How can a small helical protein grip a surface that mixes charged side chains, hydrophobic patches and exposed backbone? The site here, on thioredoxin from Desulfococcus, has all three, and each polar group buried there needs a replacement for the water it loses. All structures and outcomes below reflect how a prediction model sees the interface, and none comes from an experiment.

Target sequence: MKTMDIASFEHHNKTIRQGITLIDYYVSWCSPCRVQATIIERVADDLKGKALIGRMNLDRHRRTAETLRIQSVPTLVVFIDGREVRRFIGLQPRETLTACLRAVIRSRNKAATV

Starting binder: GEEEKKKIIQLALNEINQKLWKIAEASPKKFKKLRKLLIEFLRENGMSEERLKELSEMDRVEFMVSISIIFLGIAEEVVNSEKIKKFVKEN

The predicted pose of the binder on its target:
Amino acid sequence: MKTMDIASFEHHNKTIRQGITLIDYYVSWCSPCRVQATIIERVADDLKGKALIGRMNLDRHRRTAETLRIQSVPTLVVFIDGREVRRFIGLQPRETLTACLRAVIRSRNKAATV
Amino acid sequence: GEEEKKKIIQLALNEINQKLWKIAEASPKKFKKLRKLLIEFLRENGMSEERLKELSEMDRVEFMVSISIIFLGIAEEVVNSEKIKKFVKEN
Repeated sequence: MKTMDIASFEHHNKTIRQGITLIDYYVSWCSPCRVQATIIERVADDLKGKALIGRMNLDRHRRTAETLRIQSVPTLVVFIDGREVRRFIGLQPRETLTACLRAVIRSRNKAATV
Repeated sequence: GEEEKKKIIQLALNEINQKLWKIAEASPKKFKKLRKLLIEFLRENGMSEERLKELSEMDRVEFMVSISIIFLGIAEEVVNSEKIKKFVKEN
């Protein structure tokens, strides 16, 4: 599965509105962000389309950074139906991100069966 | 307005959740203390003993994810909880 590039604040908000989404927020001059990008490609493979994995460059998207109070990069945020449920500050391993997303998928499925 | 209040509460919830996750990840001992607090908080807010038992049997990641999702539905109660605020400050 491929990660999605998010081009604007409007695109960001449309993307997170429904379902489970992980967004990796970065800037161009950020060495750990490049490592994170490679890791989230593996996370996207692990999830097999059950969650949307996206990336957003904040160089020219100050409104998004301000709205979400993103103060450092990389920052990764997990959304369910447009609402933040968890945030990761700094470089995160594949296993951490995959385990979190699998738990979110399982928890959402349980809510649907109640 | 109503929209601005919901945004303020959601931002405050996000900050609390971030701090709770940090505490849960710091050590097994800190996680056990946090779990005890959050189970009691949910009981005080009307969650059934059956569902509380299900939560208490989860591993750390699944528990914290489930809590984060539940808290979306009771965001104002979480944000205004003096017990949660005190716990976060002390840990």

The binder's first helix lies along the target's strand at Glu84 to Arg87 and reaches Arg69 in a loop. Its fourth helix spans Ile80, Val85 and the target helix bearing Ala103 to Ser107. Each mutant is compared with the running best, initially the starting binder.

## Positions 17, 61 and 62

What do N17D, V61I and E62L do together? Binder Asn17 grazes target Val85, Val61 brushes Ala99, Cys100 and Ala103, and Glu62 forms a salt bridge with Arg106.

The mutant is expected to be a much weaker binder, and the model cannot place it reliably. Leucine cannot keep the salt bridge, but any of the substitutions could contribute.

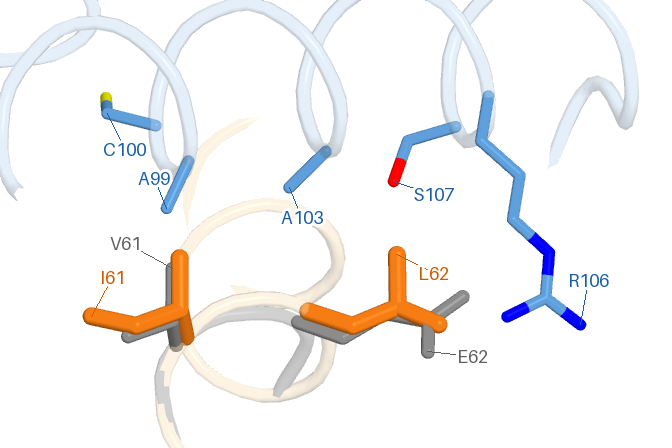
E62L and V61I near target Ala99, Cys100, Ala103 and Arg106, with old side chains gray, new ones orange and target residues blue. The close-ups each come from a single predicted structure, whose polar contacts are dashed; only those that persist from model to model count as bonds in the text.

## Position 21

Binder Trp21 rests against target Arg86. How does W21E fare?

It is predicted to be very harmful, leaving no dependable binding geometry. Although glutamate could pair with arginine, the broad indole ring probably supplies packing that charge cannot replace.

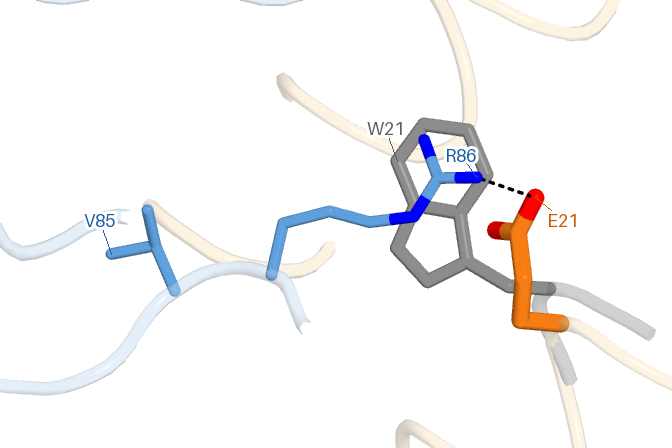
W21E beside target Val85 and Arg86.

## Positions 15, 58 and 62

Binder Glu15 pairs with target Arg69, Met58 skims Lys110, and Glu62 pairs with Arg106. What follows from E15Y, M58D and E62R?

The combination ranks far worse. Tyr15 and Asp58 find no lasting partner, while Arg62 sets its positive charge against Arg106. Binder Leu11 also leaves Arg69, and Leu72 leaves Val85. Lost salt bridges and added repulsion plausibly share the blame.

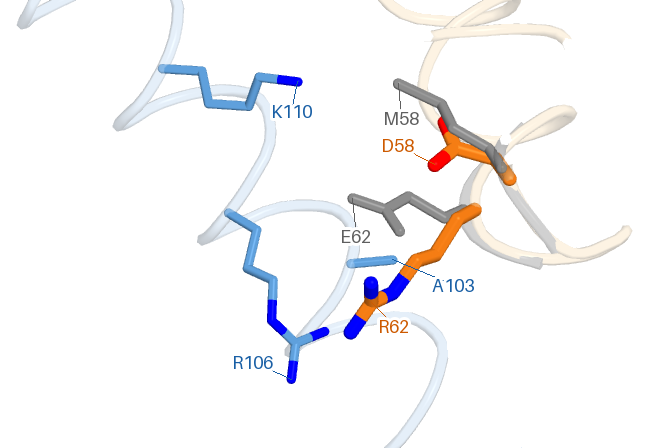
E62R and M58D near target Ala103, Arg106 and Lys110.

## Positions 14, 15 and 62

How does the binder respond to N14Y, E15A and E62I? Its Asn14 hydrogen-bonds to target Glu84, while Glu15 and Glu62 pair with Arg69 and Arg106.

This mutant is predicted to bind far more weakly, with no trustworthy placement. Removing both acids probably hurts on so arginine-rich a surface, though the bulky tyrosine may also matter.

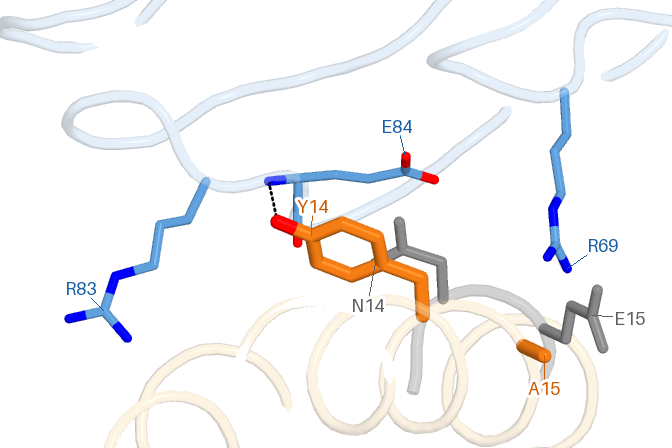
N14Y and E15A near target Arg69, Arg83 and Glu84.

## Position 69

Binder Ile69 sits against target Ile80. What does the larger side chain of I69W bring?

The substitution is computed to be highly unfavorable, and the complex becomes uncertain. Both residues are hydrophobic, so the likely trouble is too little room for tryptophan.

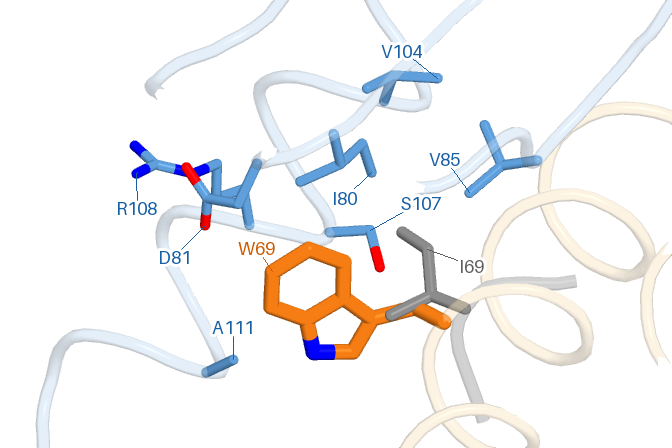
I69W among target Ile80, Val85, Val104 and Ser107.

## Position 65

What is the effect of V65N, where the binder's valine nestles against target Ala103 and Val104?

A much weaker binder is expected, and no reliable arrangement emerges. These nonpolar side chains offer an amide no hydrogen bonds, which probably makes asparagine costly to bury.

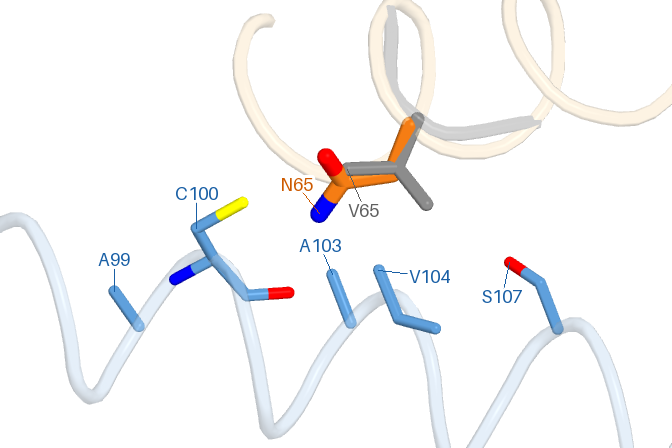
V65N, laid onto the earlier design's pose, near target Ala103 and Val104.

## Position 56

Binder Ser56, in the third helix, has no regular contact with the target. What does S56N do?

It is predicted to be harmless but brings no gain, so the running best stands. Asparagine also stays clear of the target, consistent with the unchanged ranking.

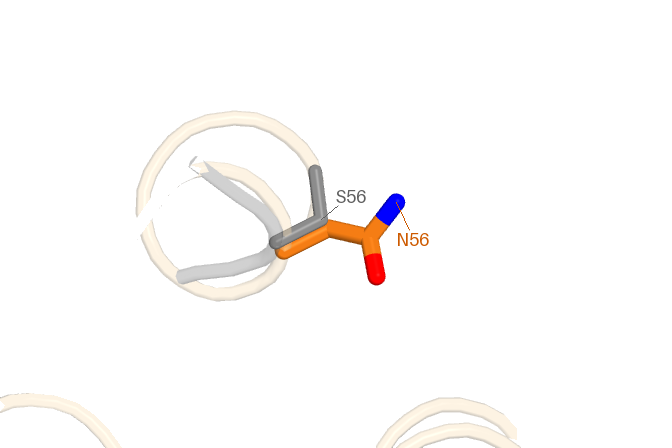
S56N, with no target residue close enough to draw.

## Position 25

Binder Glu25 makes a salt bridge with target Arg86. How does E25Q, similar in shape but neutral, compare?

It ranks worse. Gln25 only brushes Arg86, and new contact between binder Ile69 and target Ser107 does not compensate. The negative charge appears to matter.

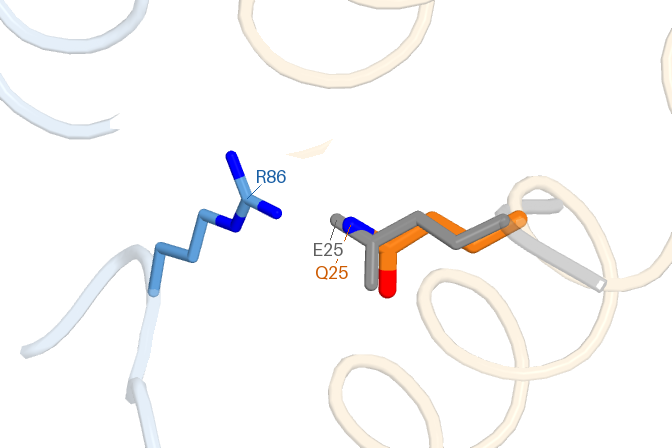
E25Q beside target Arg86.

## Position 72

What happens with L72F? The binder's leucine lies against target Arg83 and Val85, and its backbone hydrogen-bonds to Arg83.

The mutant is predicted to bind more tightly and becomes the running best. Phe72 lacks that hydrogen bond but spreads across Ile80, Arg83, Glu84 and Val85. Binder Asn17 and Trp21 gain hydrogen bonds to the Val85 backbone, Gln18 replaces Asn14 in bonding to Glu84, and Leu11 leaves Arg69. The ring seems to cover the strand better and reseat the first helix.

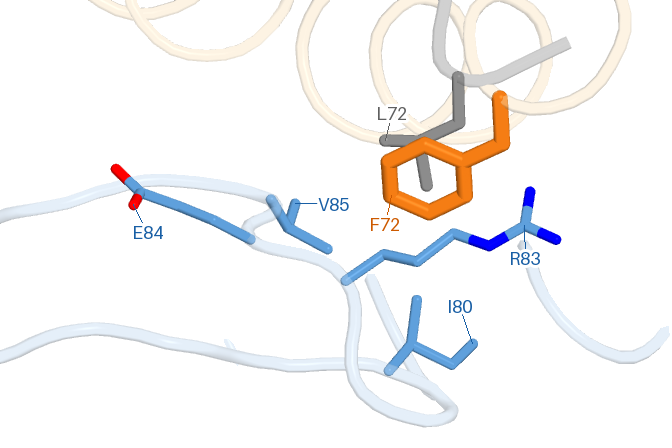
L72F against target Ile80, Arg83, Glu84 and Val85.

## Position 61

Binder Val61 now lightly touches target Arg86, Ala99, Cys100 and Ala103. How does V61I do alone?

It is computed to be unfavorable. Ile61 keeps the faint helix contacts and loses the one with Arg86, a small difference that does not clearly explain the result.

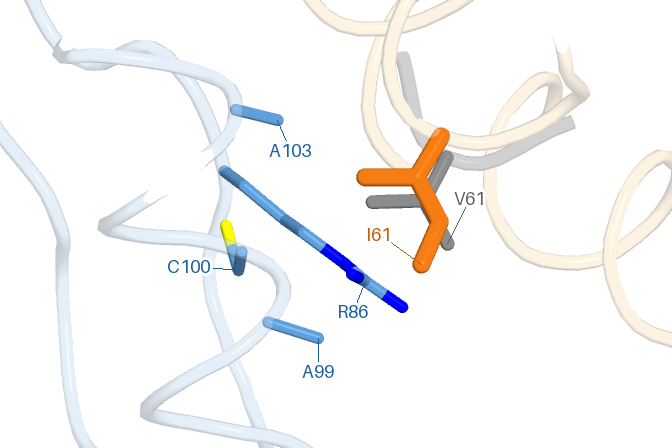
V61I near target Arg86, Ala99, Cys100 and Ala103.

## Position 25 again

E25D shortens the binder acid that pairs with target Arg86. What is the effect?

The substitution is predicted to be helpful and is carried forward alongside L72F. Asp25 keeps the salt bridge, while binder Asn14 slips off Glu84. Contacts alone do not explain the gain, though a shorter side chain may give up less freedom on pairing.

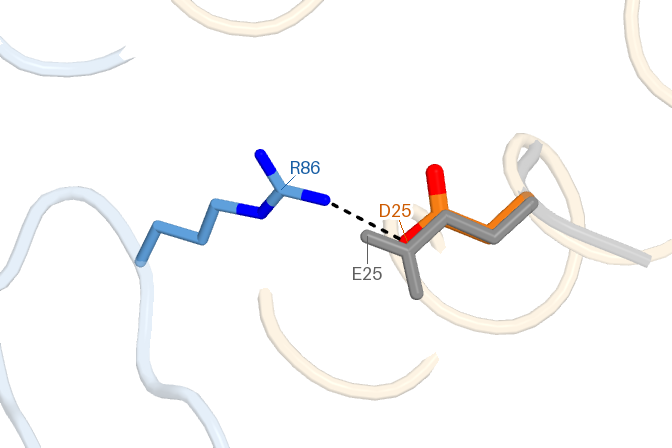
E25D beside target Arg86.

## Positions 62, 68 and 78

Binder Glu62 pairs with target Arg106, Ser68 touches Val85 and hydrogen-bonds to its backbone, and Val78 has no steady partner. What comes of E62D, S68T and V78I?

The mutant ranks about level with the running best and is not kept. Asp62 preserves the salt bridge, and Ile78 stays off the target. Thr68 touches Val85 without the hydrogen bond, and binder Phe72 loses contact with Val85. The effects may be small or may cancel.

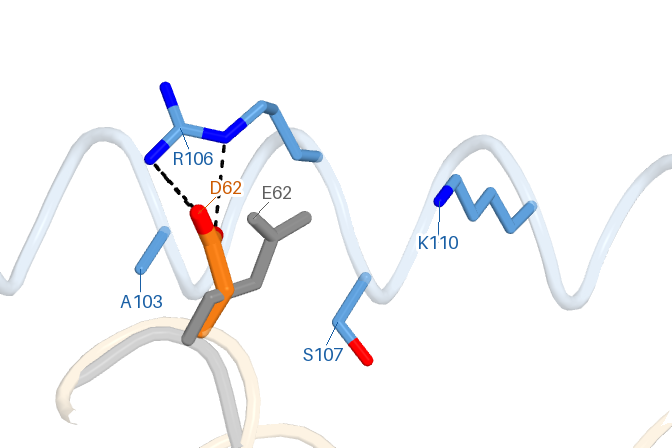
E62D near target Ala103, Arg106, Ser107 and Lys110.

## Positions 11, 62 and 80

How do L11Q, E62D and N80E fare? Binder Leu11 and Asn80 currently make no lasting target contact, and Glu62 pairs with Arg106.

The mutant is expected to be a stronger binder and takes over as the running best. Gln11 reaches target Arg69, Asp62 holds the salt bridge, and Glu80 has no partner. The restored loop contact or extra negative charge could help, but no substitution can be credited alone.

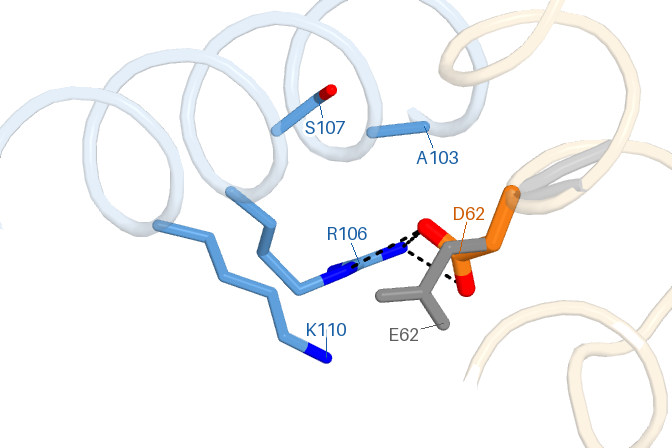
E62D beside target Arg106, with Ala103, Ser107 and Lys110 nearby.

## Position 65 again

Binder Val65 still meets target Ala103 and Val104. What does the extra carbon of V65I do?

The mutant is predicted to bind more weakly. Ile65 keeps both partners, but binder Phe72 loses target Ile80, suggesting that added bulk shifts the helix. Given V65N, both size and polarity seem to count here.

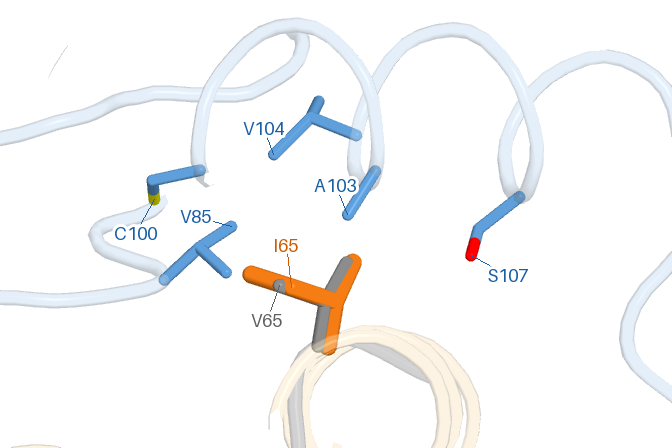
V65I among target Val85, Cys100, Ala103 and Val104.

## Position 17

What results from N17W, where the binder's asparagine hydrogen-bonds to the backbone of target Val85?

It ranks far worse. Trp17 still bonds to that backbone, but binder Ser68 loses both its hydrogen bond and its packing with Val85. The large ring probably crowds the neighboring helix away.

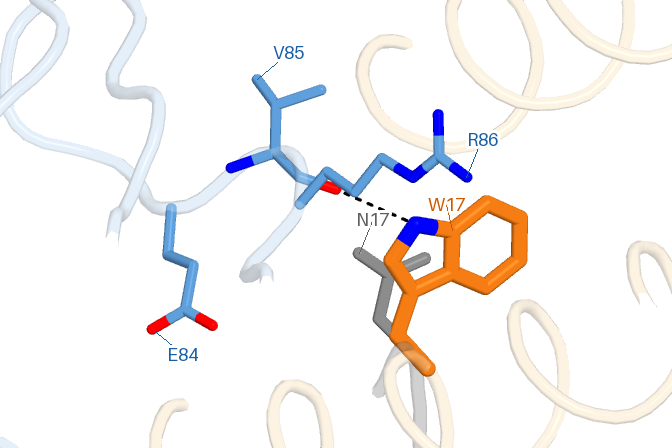
N17W beside target Glu84, Val85 and Arg86.

## Positions 10, 11 and 21

Binder Gln10 grazes target Arg83, Gln11 meets Arg69, and Trp21 lies on Arg86 while bonding to the Val85 backbone. What do Q10L, Q11D and W21D do?

Together they are computed to be strongly unfavorable, and the binder's position becomes unclear. Losing the indole is a likely cause, given W21E, though the other substitutions may contribute.

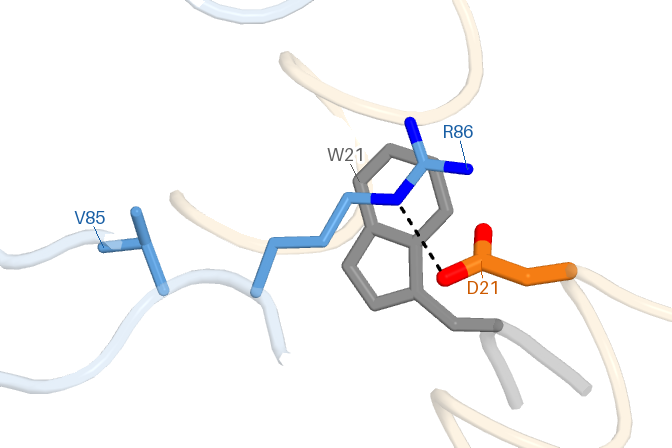
W21D beside target Val85 and Arg86.

## What the target asks for

The best design overall carries L11Q, E25D, E62D, L72F and N80E. It ranks far better than the start, and its interface is confidently predicted.

Final binder: GEEEKKKIIQQALNEINQKLWKIADASPKKFKKLRKLLIEFLRENGMSEERLKELSEMDRVDFMVSISIIFFGIAEEVVESEKIKKFVKEN

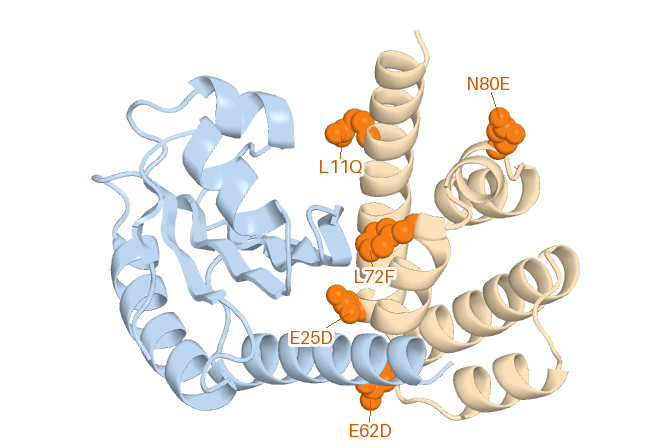
The final complex, with the target pale blue, the binder pale orange and the substituted side chains as orange spheres.

The predictions favor a closely fitted hydrophobic center: binder Val65 on target Ala103 and Val104, Ile69 on Ile80, and Phe72 across Ile80 and Arg83 to Val85. They also favor Trp21 on target Arg86 and compact polar residues, binder Asn17 and Ser68, which join the tryptophan in hydrogen-bonding to the Val85 backbone. Binder Gln18 adds a bond to target Glu84.

Around this center, the modelled interface pairs binder acids with target bases: Glu15 with Arg69, Asp25 with Arg86, Glu54 with Lys110, and Asp62 with Arg106. Support is clearest at 25, since 15 and 62 change only in combinations and 54 is untested.

The predictions argue against extra bulk at binder positions 17, 61, 65 and 69, a polar residue at 65, an acid in place of Trp21, and loss of the charge at 25. A positive side chain facing target Arg106 also looks risky.